# Editing a nanobody against a Streptomonospora YcxB-like protein

Target, a YcxB-like protein domain-containing protein from Streptomonospora: MAWSAQEDGRQYEDAYRLQEIVGRRWLVMWGPASRRFWGFHRGPVLMAPLAAPTAPQLRDAITEAERWLPPSPH

Starting nanobody, numbered sequentially along the chain: QVQLVESGGALVQPGGSLRLSCAASGFTYVYIAVRWYRQAPGKEREWVAGMAFYDGRTSYEDSVKGRFTISRDDARNTVYLQMNSLKPEDTAVYYCNVLYTTNYWGQGTQVTVSS

Here is the predicted structure of the unmutated complex.
């Protein structure tokens, strides 16, 4: 199916809203080429980014990941 | 390509010990956590043990605390579950799981604790 700006408009909005929820702990992006939401942890340790097909799935992945990450210094 | 292969499952008597291994390949050492799960016949898969990558912090399900120990050997890219004082209730297929870009699962290894 061909890509449309209207479909990706929703994904960009979803990424923006998730970014607000996770604050400075993560960088959240929609990847139009990969068709995935990406989460990059901003902690001091380099790790692979999280990827999920939907924003709710990425949010759940972030929540689970944070159980195993060091506590935020703030 | 990420692959996880469990081994070490066996038939043992109650009170016995086993060490399970999970050989990991196809990813960097920067994962979030490694976990062991198990699934007994007719039951839901349940979490057993986990280890955070960053500081090696471990946690265990209450029924296995003091009997099971998760560990890792980074040189061999291998995660272990040492199981002591085994009980018939520990009978299950044991699965290795890695939290990386997503959850990655092994195929499982059978542990049977029976007289």
């Amino acid at each position: 199916m061909a890509w449309s700006a209207q479909e990706d408009g929703r994904q960009y909005e979803d990424a923006y809203r998730l970014q607000e929820i996770v604050g400075r702990r993560w960088l959240v992006m929609w990847g139009p080429a990969s068709r995935r939401f990406w989460g990059f942890h901003r902690g001091p340790v380099l790790m692979a980014p999280l990827a999920a097909p939907t924003a709710p799935q990425l949010r759940d992945a972030i929540t689970e990941a944070e159980r195993w990450l060091p506590p935020s210094p703030h | 390509q990420v692959q996880l292969v469990e081994s070490g499952g066996a038939l043992v008597q109650p009170g016995g010990s086993l060490r399970l291994s999970c050989a990991a390949s196809g990813f960097t050492y920067v994962y979030i956590a490694v976990r062991w799960y198990r699934q007994a016949p007719g039951k839901e898969r349940e979490w057993v043990a986990g280890m955070a990558f960053y500081d090696g912090r471990t946690s265990y399900e209450d029924s296995v605390k003091g009997r099971f120990t998760i560990s890792r050997d980074d040189a061999r890219n291998t995660v272990y579950l040492q199981m002591n004082s085994l009980k018939p209730e520990d009978t299950a297929v044991y699965y290795c799981n890695v939290l990386y870009t997503t959850n990655y699962w092994g195929q499982g290894t059978q542990v049977t604790v029976s007289s």

Every structure and effect on binding described here comes from computation, not experiment.

## V30G

Problem: Is nanobody variant V30G predicted to bind better or worse than the template, our best design so far?

Solution: Better. In CDR1, V30 rests against target loop residue M47, while glycine makes no lasting contact. However, binder Y29 picks up M47 and Y54 hydrogen-bonds to the target's L46 backbone, although CDR3 loses contacts with target A65 and A51. Removing the side chain may let CDR1 settle differently. V30G enters the template.

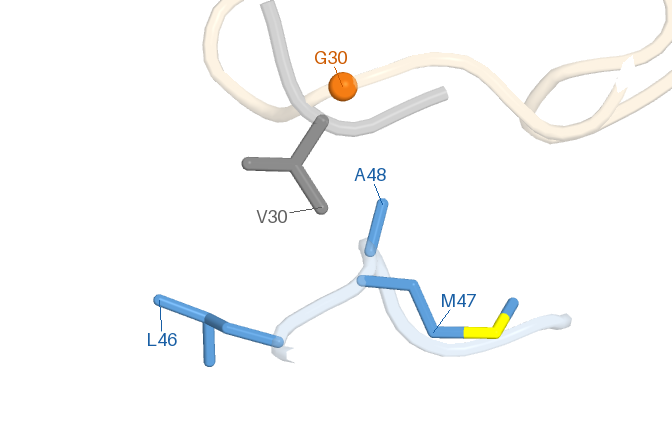
V30G near target L46, M47 and A48, with the old side chain gray, the new one orange and target residues blue. Only one of the repeated predictions is pictured each time, with dashes for its possible hydrogen bonds; the text follows the consensus of the predictions, so the two can differ.

## I32F

Problem: Is the I32F version a better predicted binder than the template?

Solution: No, they are on par. This CDR1 ring keeps target M47, A65 and L69, gives up W68 and reaches W26, A48 and L50. Binder G30 gains backbone hydrogen bonds to target L46 and A48, but binder Y54 loses L46 and L69, perhaps offsetting the gains. The template stands.

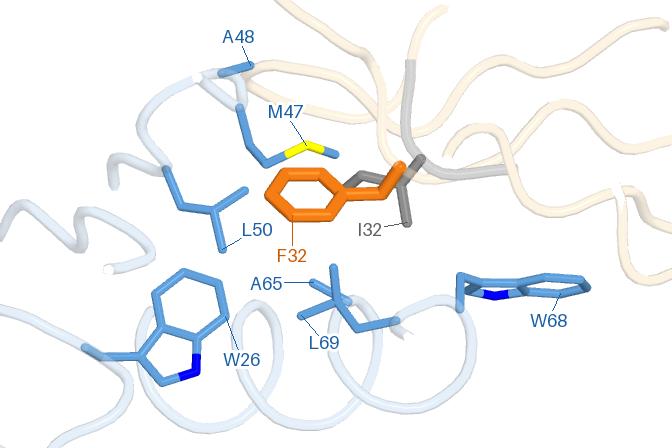
I32F with target W26, M47, A48, L50, A65, W68 and L69.

## Y29K

Problem: Is Y29K expected to bind more or less avidly than the template?

Solution: Less avidly. The CDR1 tyrosine lies across target L46, M47 and A48, whereas lysine finds no stable partner. A flexible, charged chain probably suits this nonpolar loop poorly, and new binder contacts with target W68 do not compensate.

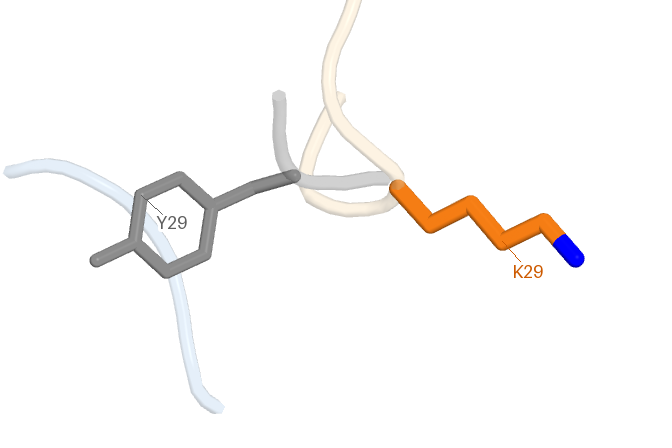
Y29K, with the old binder laid onto the new pose and no target residue close enough to draw.

## I32F and M51I

Problem: Is predicted binding tighter or looser after I32F and M51I together?

Solution: Much tighter. F32 makes the same contacts as before, and G30 again pairs with the target backbone. Binder position 51, in CDR2, only grazes target W68 as either residue. Since I32F alone is neutral, M51I matters here, perhaps through the nanobody's internal packing; the contacts do not show how. Both edits join the template.

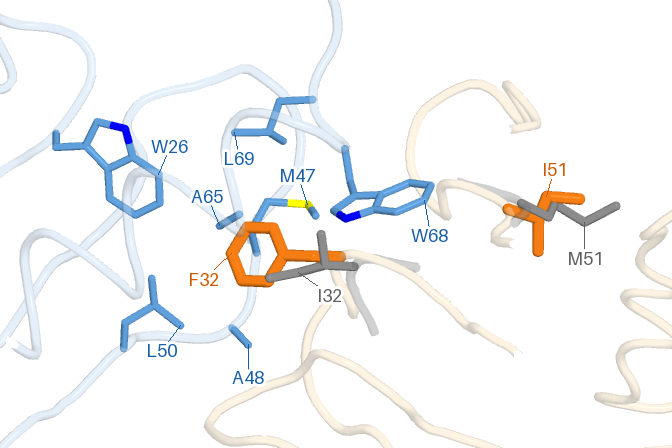
I32F and M51I with target W26, M47, A48, L50, A65, W68 and L69.

## Y29F

Problem: Would Y29F count as affinity maturation?

Solution: No, predicted affinity stays flat. Phenylalanine covers target L46 through P49 just as tyrosine does, suggesting that the ring matters and the hydroxyl is dispensable. The template keeps Y29.

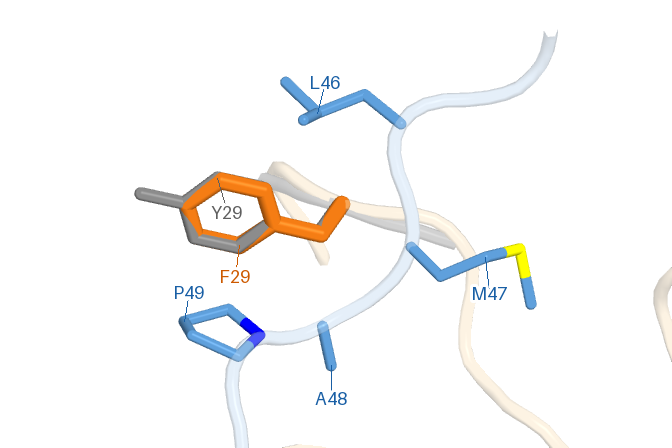
Y29F with target L46, M47, A48 and P49.

## R35F and S59Y

Problem: Do R35F and S59Y weaken predicted binding?

Solution: Yes, greatly. In the template, binder R35 forms a salt bridge with E64 on the target helix, and both R35 and CDR2's S59 touch target W68. The variant cannot be placed reliably. Losing the charge pair or crowding W68 could be responsible, but the edits cannot be separated.

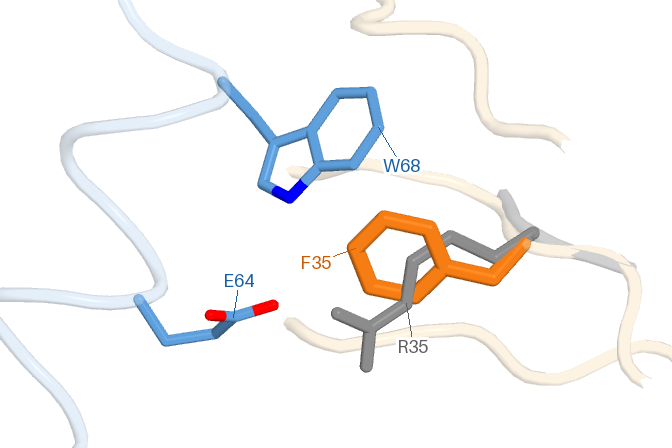
R35F near target E64 and W68, with the variant laid onto the earlier design's pose.

## G50I

Problem: Should we expect G50I to bind better or worse than the template?

Solution: Far worse. Binder G50, in CDR2, just brushes target W68, and with isoleucine no trustworthy binding arrangement emerges. A branched side chain may fill space that the tryptophan needs.

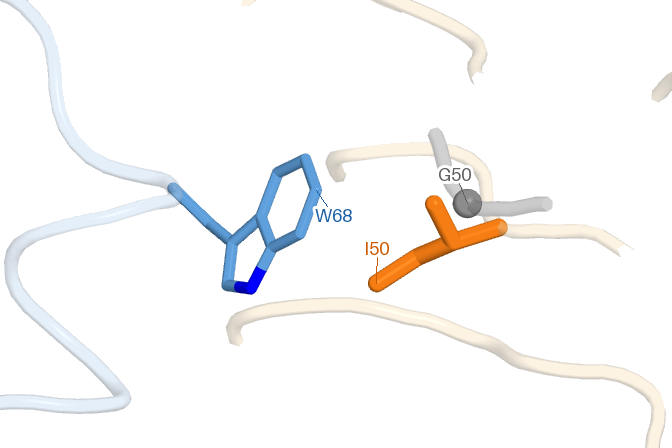
G50I near target W68.

## F32I

Problem: Does reverting with F32I give a better predicted binder?

Solution: No, a poorer one. Isoleucine keeps target M47, A65 and L69 but misses W26, A48 and L50, and binder G30's backbone hydrogen bonds disappear. With I51 present the ring does help, so the earlier gain seems to depend on the combination. F32 stays.

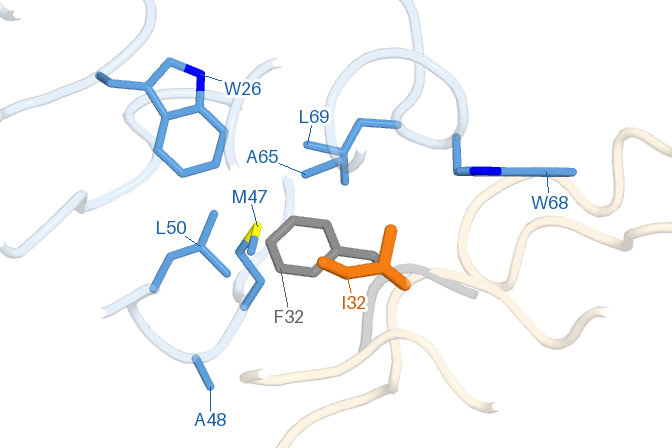
F32I with target W26, M47, A48, L50, A65, W68 and L69.

## G50M

Problem: Does G50M bind more or less avidly in the prediction?

Solution: Far less avidly. Methionine is more flexible than isoleucine, yet the complex is again uncertain. Bulk itself, beside target W68 or within the nanobody, is the likely difficulty, and G50 remains.

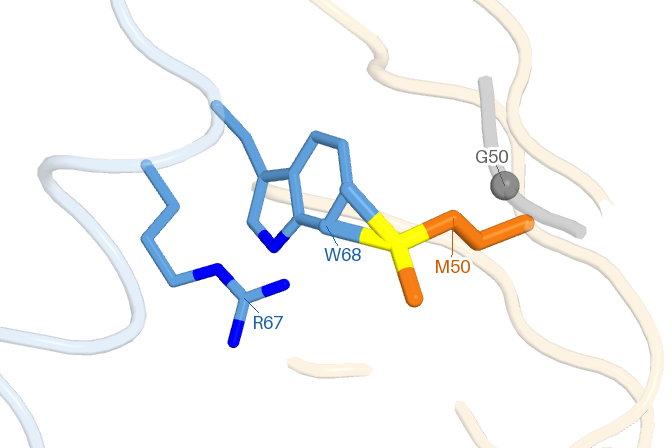
G50M near target R67 and W68.

## Y100V

Problem: Tighter or looser modelled binding after Y100V?

Solution: Much looser. Either residue at this CDR3 position touches target A48. Binder F32 loses A48, while T101 gains a hydrogen bond to the target's P49 backbone. These small shifts hardly explain the drop, though tyrosine's broad ring may support the surrounding loops. Y100 stays.

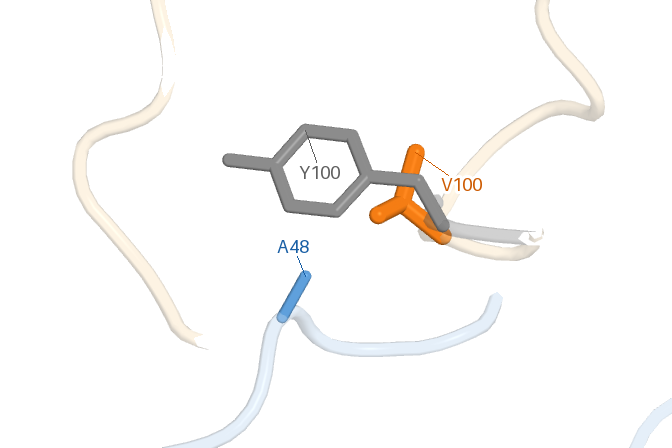
Y100V with target A48.

## Y54R

Problem: Is Y54R predicted to mature affinity?

Solution: Yes, it is. In CDR2, arginine retains tyrosine's contacts with target V45, M47 and P70 and releases P44, while binder D55 now meets P70. Arginine's hydrocarbon stem can lie along nonpolar loops, but no salt bridge appears and the reason for the gain is unclear. Y54R enters the template.

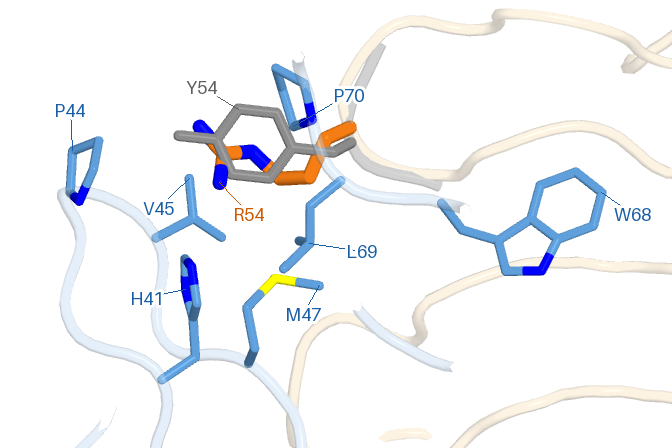
Y54R with target H41, P44, V45, M47, W68, L69 and P70.

## G30V and R35H

Problem: Are G30V and R35H expected to weaken binding?

Solution: Yes, sharply. V30 keeps the backbone hydrogen bonds and adds target V45 and M47, while binder F53 loses M47. H35 still touches target W68, but the salt bridge to E64 is gone, plausibly because histidine is shorter and mostly neutral. Either edit could contribute, and neither is kept.

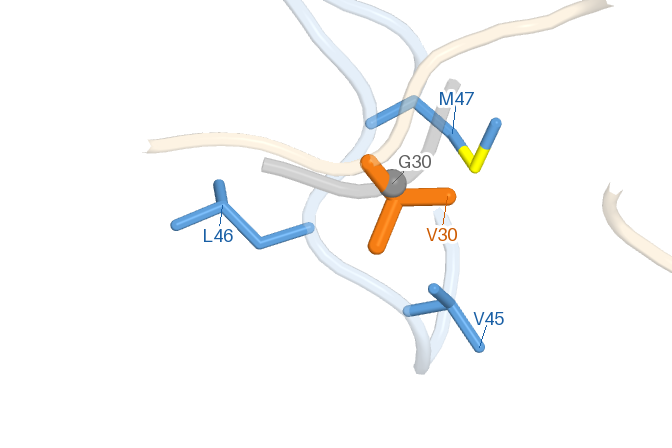
G30V with target V45, L46 and M47.

## F32W

Problem: Is F32W predicted to bind better or worse than the template?

Solution: Worse. Tryptophan keeps phenylalanine's partners, reaches target strand residue H41 and hydrogen-bonds to the target's A48 backbone. The added contacts do not explain the decline; the larger ring may fit with some strain. F32 remains.

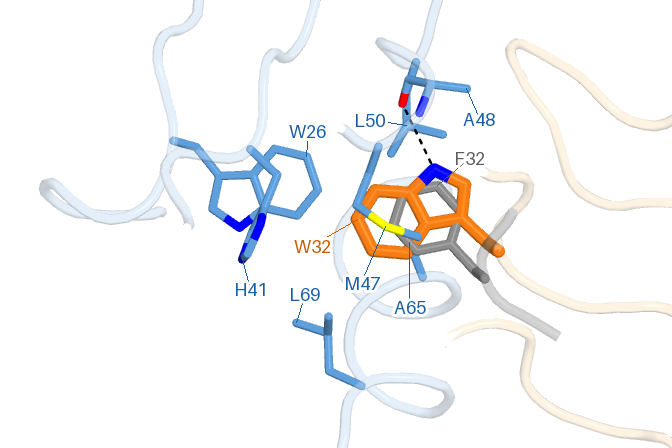
F32W with target W26, H41, M47, A48, L50, A65 and L69.

## G30P

Problem: Is the G30P version expected to be the better binder?

Solution: No, the two are level. Proline has no backbone NH, and the hydrogen bond to target L46 is lost while that to A48 survives. New packing against L46 and M47, with CDR3 regaining target A65 and A51, may compensate. G30 stays, but glycine's flexibility is apparently not essential.

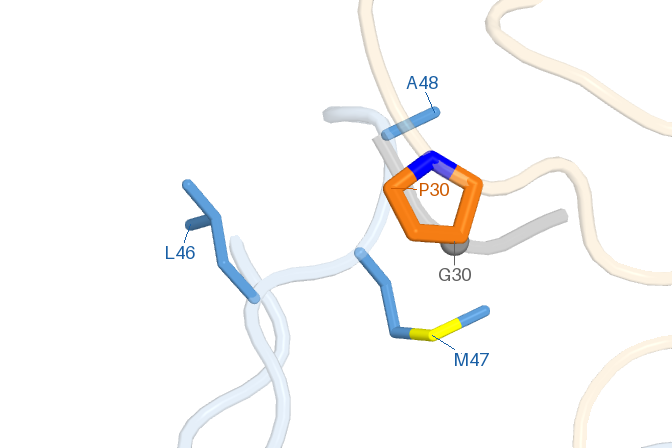
G30P with target L46, M47 and A48.

## R35F and R57Q

Problem: With R35F and R57Q, should we expect more or less avid binding?

Solution: Far less avid. Besides the R35 salt bridge, this variant removes CDR2's R57, which hydrogen-bonds to the backbone of target R67 and L69 at the helix end. No dependable complex is predicted. R35F is shared with an earlier unplaceable variant, casting suspicion on it, but it is never tested alone. Both arginines stay.

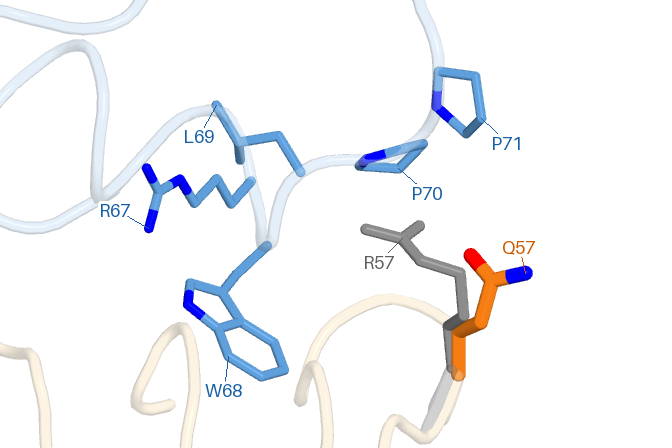
R57Q near target R67, W68, L69, P70 and P71, with the variant laid onto the earlier design's pose.

## G30Y and S59D

Problem: Is computed binding tighter or looser after G30Y and S59D?

Solution: Looser. Y30 preserves the backbone pairing and touches target V45 and M47, while binder F53 loses M47. D59 presses against target W68, which serine only skims. A carboxylate may be unwelcome beside that ring, but neither edit is isolated. The template is unchanged.

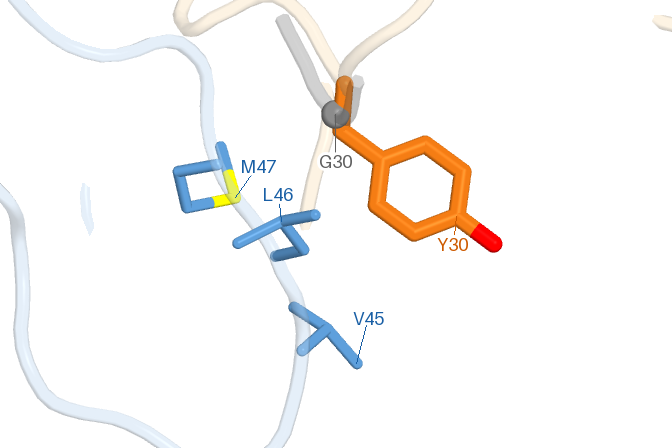
G30Y with target V45, L46 and M47.

## T101H

Problem: Would T101H be an affinity-maturing edit?

Solution: No, it erodes predicted affinity. CDR3's threonine touches target P49; histidine adds A48 and a hydrogen bond to the P49 backbone. These contacts leave the loss unexplained, and T101 is retained.

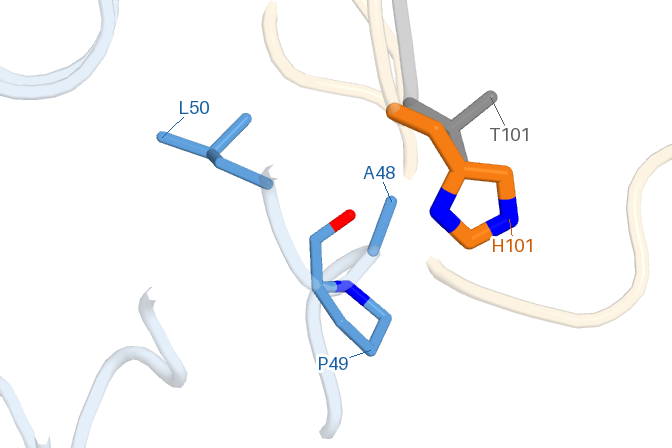
T101H with target A48, P49 and L50.

## L99H

Problem: Does L99H weaken modelled binding?

Solution: Yes, it does. CDR3's leucine rests against target E64, and histidine also reaches A65 but forms no salt bridge. Partly burying a polar ring against the helix may cost more than it returns. L99 stays.

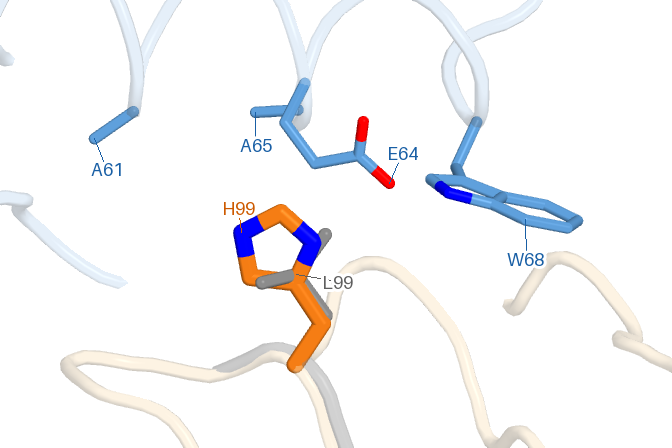
L99H with target A61, E64, A65 and W68.

## What this target wants

The best design carries V30G, I32F, M51I and Y54R, and is predicted to bind far better than the starting nanobody.

Its sequence: QVQLVESGGALVQPGGSLRLSCAASGFTYGYFAVRWYRQAPGKEREWVAGIAFRDGRTSYEDSVKGRFTISRDDARNTVYLQMNSLKPEDTAVYYCNVLYTTNYWGQGTQVTVSS

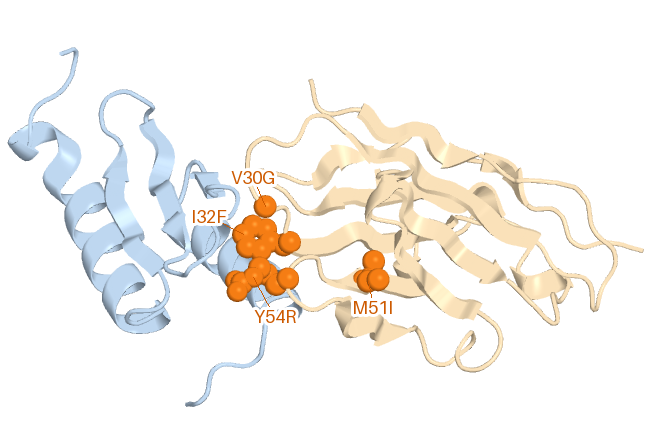
The whole final complex, with the target pale blue, the binder pale orange and side chains that differ from the start as orange spheres.

Along the target's V45–P49 loop, the predictions favor an aromatic ring at binder position 29, glycine or proline at 30 for backbone pairing, arginine over tyrosine at 54, and retaining Y100 and T101. In the nonpolar patch formed by target W26, M47, L50, A65 and L69, they favor phenylalanine at binder position 32, accompanied by I51; isoleucine seems too small there and tryptophan too large.

At the target helix, they favor keeping binder L99 against E64 and G50 beside W68. The R35 salt bridge to target E64 and R57's hydrogen bonds to the target backbone also look worth preserving, although that evidence comes from paired edits.

The predictions disfavor bulk at binder position 50, lysine at 29, valine at 100 and histidine at 99 or 101. Extra contacts alone are a poor guide: several variants touch more of this target yet are predicted to bind less well.